Biochemist: The target is the eukaryotic N-acetylglucosamine-induced protein 1, or possibly one domain of it: MFACDSKLTLYLDLGDINQFRRAPLDLRKYLKYTAKLKAAYSSISNFIITERLRWTTLEPRAGPFEHPEDYKILYNDWPYALDPQITHLVCWVKFELAEDPTTNRSTPEAEKQMDDFVTRTFGNHLPEGSVVWFKNYKALKSVHDLEHFHIMLHGASESFLRAVTGGDVPMVEKVGI

The starting design is a 63-residue minibinder: MSRKFKLVLRVLRRSKNRKFRDAVKSPQMLQAIKLIVSSMPDKSFKETLEQVKYFIMMMQYSY

Here is the predicted structure of the unmutated complex.
């Protein structure tokens, strides 16, 4: 289930983060919350599937980004409370976003698919330079991981965010962080 | 490229922490860092660098 104790990994990284005034408190709240989720749902992925996405199947209906039931845009639930002018979203998908194992980067086709989607959904509606996307590259470990990538926005309106997220609320606000 | 952004990259490239060095090798992470820096024009270099380091560290715990 875990290659390394995630609490131990976070604690070791706190050695670098303890220099930051707000980061240790946010991280402790995060660790406490994720421990509860893992206990209740067996994994963070199971929590996301059942409670955040509410997907009853992981099988895609069509090709990448072709069917709206195959992807969903939600707020990032992890604490980025120190980024007041940046909105952080996660796009969860049912289809593979392929990586080249030699470079640990997305293939050119997967990059184009994500870039075209982000342009259509965000870039065409927001000022130039206010939208970026990225994907975490984890070499060779996607077991129990739900495919996703990240989107960061600067200056998006509340009404735009409500529309693209279907009225989502980040879990940080739900748990009183 | 702004002077503050150049200084942030310089610090990250020279860091003892591999996570910071690896982050600046990713073109997409560089764009994310640039967005964060550009959103903080009235903040000091120290505050901006702290926010960037926090972002990179917290990405280790995101989905």
């Amino acid at each position: 289930m875990f290659a390394c104790d995630s609490k131990l990994t976070l604690y070791l990284d706190l050695g670098d983060i303890n220099q930051f005034r707000r980061a240790p408190l946010d991280l402790r709240k995060y660790l406490k919350y994720t421990a509860k989720l893992k206990a209740a749902y067996s994994s963070i992925s199971n929590f996301i599937i059942t409670e955040r996405l509410r997907w009853t199947t992981l099988e895609p209906r069509a090709g990448p980004f072709e069917h709206p039931e195959d992807y969903k845009i939600l707020y990032n639930d992890w604490p980025y409370a120190l980024d007041p002018q940046i909105t952080h979203l996660v796009c969860w998908v049912k289809f593979e976003l392929a990586e080249d194992p030699t470079t640990n980067r997305s293939t050119p086709e997967a990059e184009k698919q994500m870039d075209d989607f982000v342009t259509r959904t965000f870039g065409n509606h927001l000022p130039e330079g206010s939208v970026v996307w990225f994907k975490n590259y984890k070499a060779l470990k996607s077991v129990h991981d739900l495919e996703h990538f990240h989107i960061m926005l600067h200056g998006a309106s509340e009404s735009f965010l409500r529309a693209v997220t279907g009225g989502d609320v980040p879990m940080v606000e739900k748990v009183g962080i | 490229m702004s002077r503050k952004f150049k200084l942030v990259l310089r610090v990250l490239r020279r860091s003892k922490n591999r996570k910071f060095r690896d982050a600046v090798k990713s073109p997409q992470m560089l764009q994310a860092i640039k967005l964060i820096v550009s959103s903080m024009p009235d903040k000091s270099f120290k505050e901006t660098l702290e926010q960037v380091k926090y972002f990179i560290m917290m990405m280790q715990y995101s989905y």

Where do they meet?

Structural biologist: Binder helix 3 lies across target strands bearing Val132, Phe134 and Met152. Helix 4 reaches the same sheet, the target's Tyr80 loop and its surface from Phe20 to Tyr30. The binder's terminal Tyr63 nestles among target Ile44, Ile48, Trp78, Trp92 and His148. Every structure and outcome here is a computed view of the interface, with no laboratory measurement behind it.

Biochemist: With that design as the baseline, what does E50L+F55Y do?

Structural biologist: This helix 4 pair is computed to be unfavorable. Leu50 rests on target Phe20, as the glutamate does. Binder Phe55 touches target Phe134 and Met152, whereas tyrosine keeps Met152 but trades Phe134 for Tyr80 and His88. A hydroxyl may suit this hydrophobic spot poorly, though the substitutions are not separated.

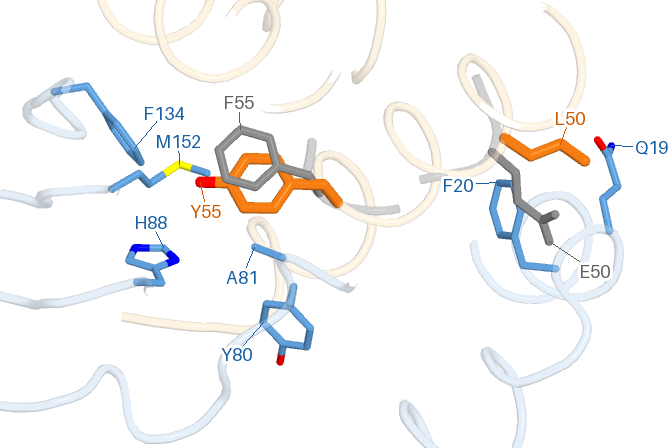
E50L+F55Y, with old side chains in gray, new ones in orange, and target residues including Phe20, Phe134 and Met152 in blue. Throughout, dashed lines are the polar contacts of just the one model drawn; the text goes by what most predictions agree on, which may be fewer bonds.

Biochemist: What about Y61R, near the end of helix 4?

Structural biologist: It is predicted to be damaging. Binder Tyr61 lies against target Leu10, Leu27 and Tyr30, and its backbone hydrogen-bonds to Tyr30. The arginine variant cannot be placed reliably, so a mismatch between its charge and that greasy patch is only an inference.

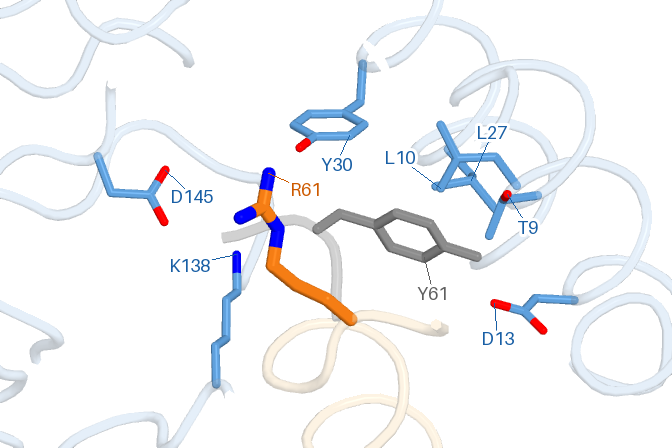
Y61R, overlaid on the baseline pose, with target Leu10, Leu27 and Tyr30.

Biochemist: And M57L, a turn earlier?

Structural biologist: That is predicted to be tolerated, without benefit, so the baseline stays. Binder Met57 has no consistent partner, while leucine reaches target Asp16 and Phe20. Binder Ser62 gains a hydrogen bond to target Tyr80, but binder Pro27 leaves target Arg105.

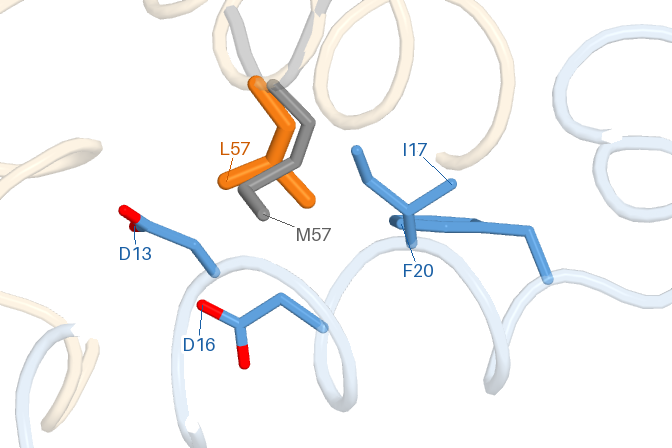
M57L beside target Asp16, Ile17 and Phe20.

Biochemist: How does K25D+Y61K fare?

Structural biologist: The variant is computed to be unfavorable. In helix 2, position 25 loses its backbone hydrogen bond to target Arg105. Lys61 gives up the tyrosine's packing and only grazes target Ile17 and Asn136. This fits a dislike of positive charge at 61, although Asp25 may contribute.

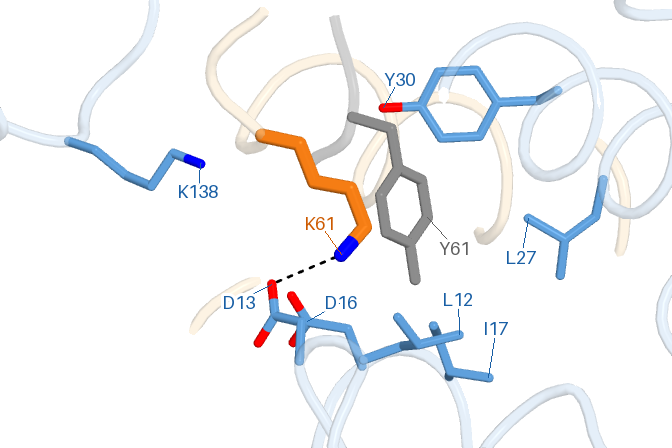
Y61K with target Ile17, Leu27 and Tyr30.

Biochemist: What happens with E50S?

Structural biologist: It is computed to be neutral and is not kept. The short serine leaves target Phe20 and just brushes Gln19, suggesting that the packing of binder Glu50 matters little.

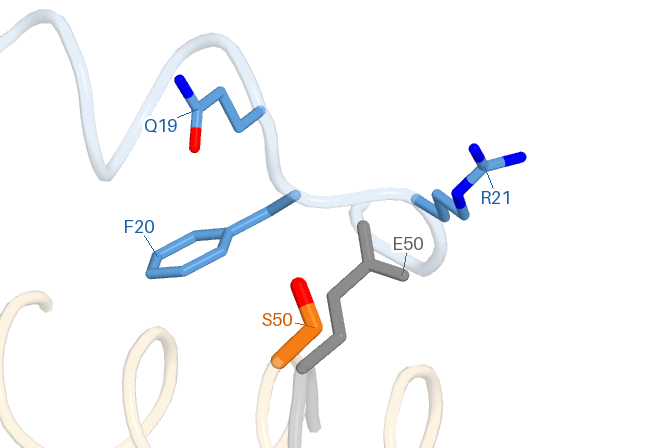
E50S near target Gln19, Phe20 and Arg21.

Biochemist: And K19I+S26D?

Structural biologist: This pair is predicted to be advantageous and becomes the baseline. Binder Ser26, in the loop before helix 3, hardly reaches target Tyr137, whereas aspartate forms a salt bridge with target Arg105. In helix 2, Ile19 surrenders the lysine's salt bridge to target Asp13 and finds no stable partner. Binder Gln28 and Met59 gain backbone-mediated hydrogen bonds to target Lys135 and Asn136, respectively, while binder Tyr61 stops packing against target Tyr30. The new charge pair is a plausible cause, but neither substitution appears alone.

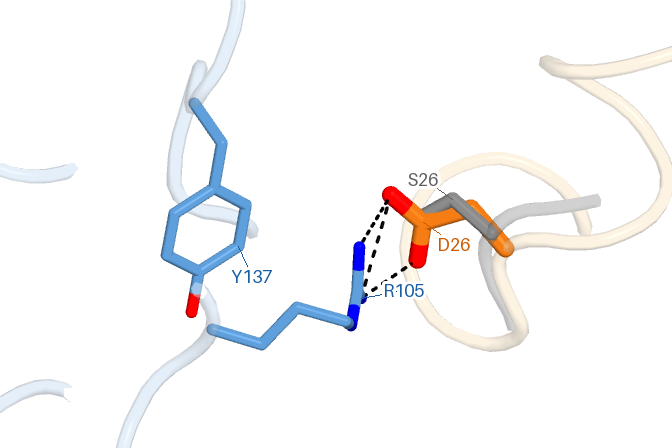
S26D with target Arg105 and Tyr137.

Biochemist: On that baseline, what does K46E+M59F do?

Structural biologist: These helix 4 substitutions are predicted to be tolerated, with no gain to carry forward. Glu46 removes a positive charge near target Arg21 but makes no lasting contact. Phe59 reproduces the methionine's contacts with target Tyr80, Phe134, Asn136 and His150, so either hydrophobic side chain seems to fit.

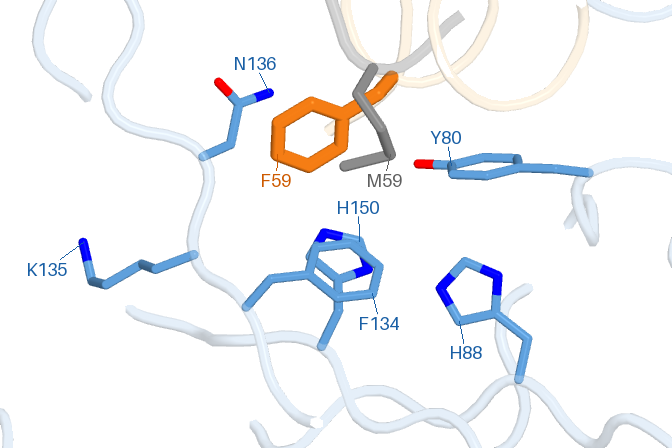
M59F among target Tyr80, Phe134, Asn136 and His150.

Biochemist: What about removing both hydroxyls in Y54F+Y61F?

Structural biologist: That is computed to be unfavorable. In helix 4, Phe54 keeps the tyrosine's contact with target Tyr80 and adds target Ala23 and Asp26. In this baseline, binder Tyr61 touches target Leu14 and hydrogen-bonds to its backbone. Phenylalanine cannot make that side-chain bond and settles against target Lys7, Tyr11, Leu27 and Tyr30. Either substitution could be responsible.

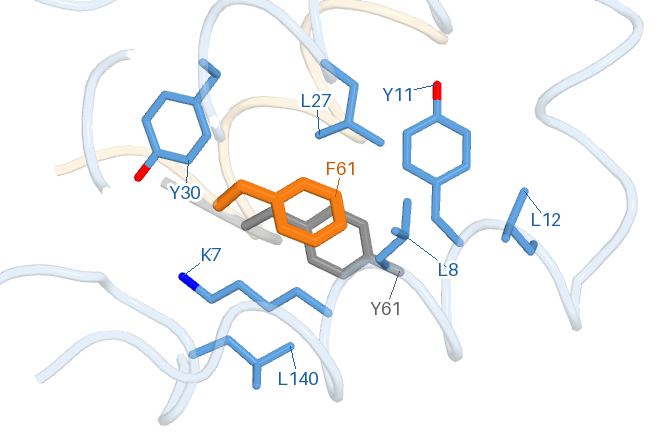
Y61F with target Lys7, Tyr11, Leu27 and Tyr30.

Biochemist: And Y54F+Q60S?

Structural biologist: This variant is predicted to be damaging too. The pose shifts, and Phe54 spreads from target Tyr80 onto target Phe20, Asp26 and Leu27. Binder Gln60 skims target Lys138 and Leu140, and serine only Leu140. Binder Met59 loses packing against target Asn136 and His150. The rearrangement may cost more than the added contacts return.

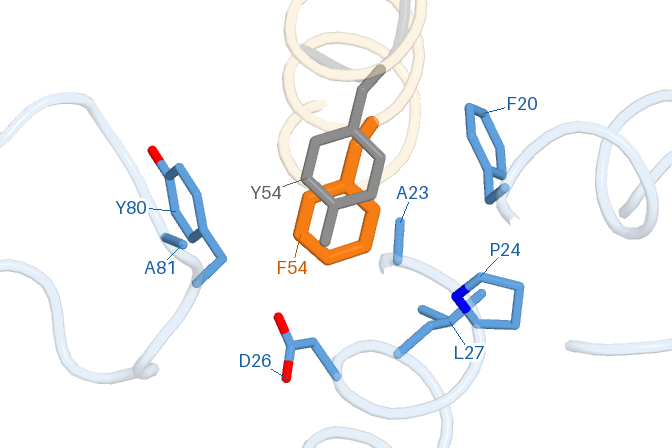
Y54F with target Phe20, Asp26, Leu27 and Tyr80.

Biochemist: How does L35V+Y54R compare?

Structural biologist: It is predicted to be severely damaging. Binder Leu35, in helix 3, covers target Ile86, Ser130, Val132, Met152 and His154, while the shorter valine retains only Val132. Arg54 leaves target Tyr80 for glancing contact with Pro24 and Ala81, and the binder shifts. Lost hydrophobic packing at either site could explain it.

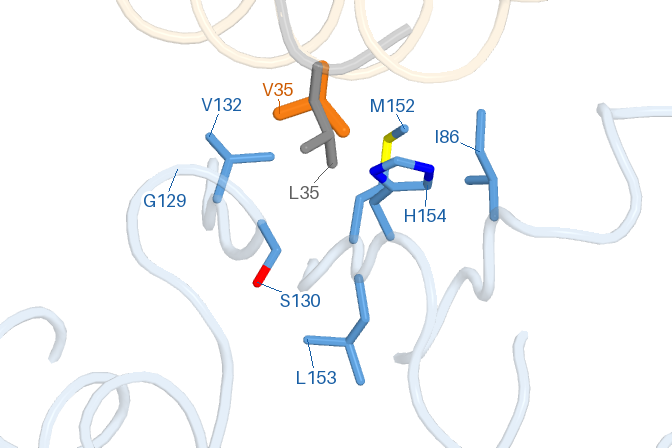
L35V facing target Ile86, Val132, Met152 and His154.

Biochemist: What does Q60M do alone?

Structural biologist: It is computed to be strongly unfavorable, even though methionine rests against target Lys138, which glutamine only skims. Binder Ser62 loses hydrogen bonds to target Tyr80 and Asn136, and binder Met59 loses packing against Asn136. The end of helix 4 may be disturbed, but the contacts do not readily explain so large a penalty.

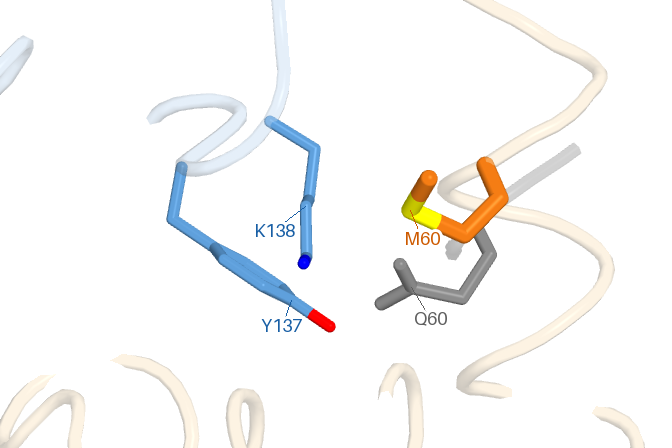
Q60M beside target Tyr137 and Lys138.

Biochemist: And N17V+Y54L?

Structural biologist: The pair is computed to be neutral, leaving the baseline unchanged. Binder loop residue 17 exchanges packing against target Tyr11 for faint contact with Asp16 and Gln19. Leu54 sits on target Pro24 and Asp26 instead of Tyr80. Unless the substitutions offset each other, position 54 needs neither a ring nor a hydroxyl.

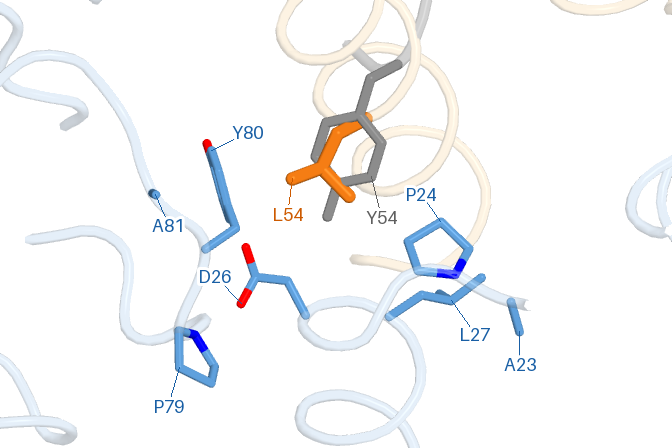
Y54L with target Pro24, Asp26 and Tyr80.

Biochemist: What about M57I?

Structural biologist: Isoleucine is predicted to be tolerated but no better, and is not kept. It contacts target Phe20, whereas this baseline's methionine contacts target Tyr11. Together with M57L, that suggests a position indifferent to the exact hydrophobic shape.

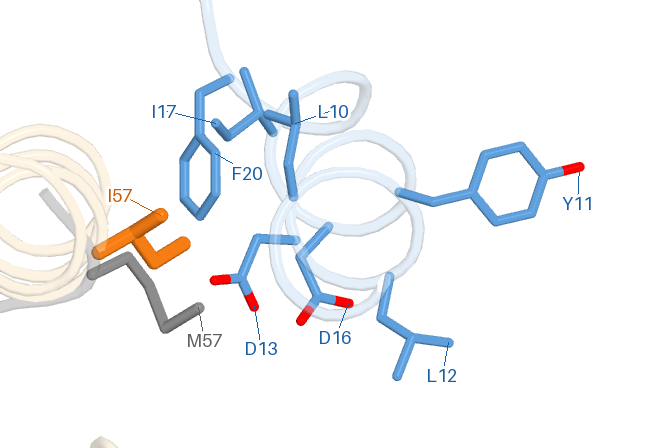
M57I near target Tyr11, Ile17 and Phe20.

Biochemist: How does K16V+F55Y fare?

Structural biologist: It is computed to be unfavorable. Binder loop position 16 has no steady partner either way. Tyr55 again leaves target Phe134, now touching Tyr80, Leu82 and Met152. The pose shifts, and binder Met29 and Ala32 also lose target Phe134. Both Tyr55 variants thus point toward phenylalanine, though neither isolates the substitution.

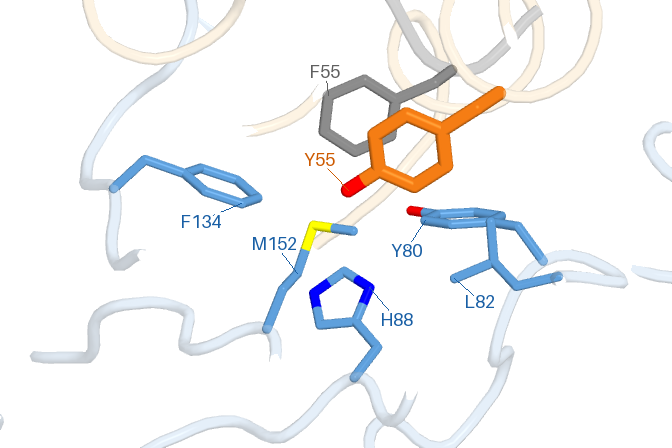
F55Y among target Tyr80, Leu82, Phe134 and Met152.

Biochemist: And S62L, in the binder's tail?

Structural biologist: Leucine there is predicted to be damaging. It keeps the serine's contact with target Trp78 and backbone bond to Asn136, but cannot hydrogen-bond to Tyr80. Binder Met59 also loses packing against target Asn136 and His150. The neutral N17V+Y54L variant shares those losses, so they are an incomplete explanation, and leucine's bulk may matter.

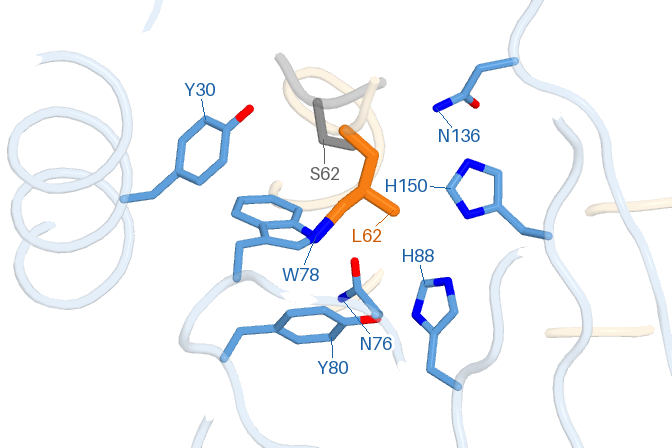
S62L with target Trp78, Tyr80 and Asn136.

Biochemist: What does L35F do?

Structural biologist: It is computed to be favorable and joins the baseline. Phenylalanine keeps the leucine's contacts with target Ser130, Val132, Met152 and His154, loses Ile86, and adds Val131 and Leu153. The broad ring probably covers these strands more fully. Elsewhere, binder Asn17 gains a hydrogen bond to target Asp16, while binder Ser62 loses its bond to target Tyr80.

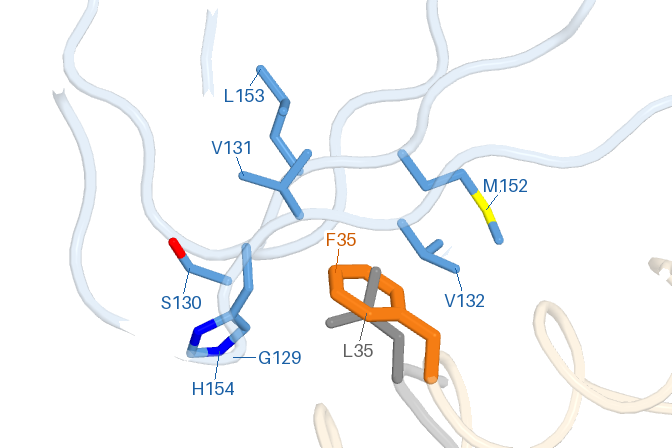
L35F facing target Val131, Val132, Met152, Leu153 and His154.

Biochemist: Which design is best overall?

Structural biologist: K19I+S26D+L35F is computed to be far more favorable than the start, with a confidently predicted interface: MSRKFKLVLRVLRRSKNRIFRDAVKDPQMLQAIKFIVSSMPDKSFKETLEQVKYFIMMMQYSY

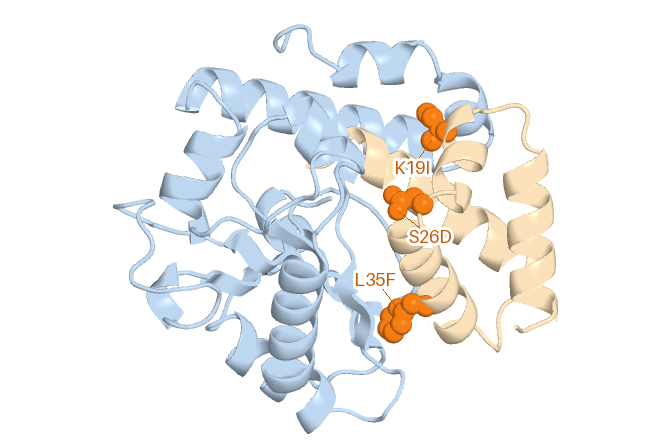
The whole final complex, with the target pale blue, the binder pale orange, and the K19I, S26D and L35F side chains as orange spheres.

Biochemist: So what does this target want from a binder?

Structural biologist: The predictions favor broad hydrophobic cover of the target's Val132, Phe134 and Met152 surface. Binder Phe35 has the clearest support, alongside Phe55 and either methionine or phenylalanine at 59. They also favor binder Asp26 opposite target Arg105, at least together with Ile19.

Toward the binder's C-terminus, they prefer Gln60, a small polar Ser62, and Tyr61 against target Leu27 and Tyr30. Binder Tyr63 sits by target Trp92 and His148, though no variant tests it. Binder positions 50 and 57 look permissive, and 54 appears to accept leucine as well as tyrosine.

The predictions argue against arginine at 61, leucine at 62 and especially methionine at 60. From paired substitutions only, they also discourage valine at 35, tyrosine at 55, phenylalanine or arginine at 54, and lysine or phenylalanine at 61. Added hydrophobic bulk is favored where it covers the target's sheet, but not in place of the polar residues near the binder's tail.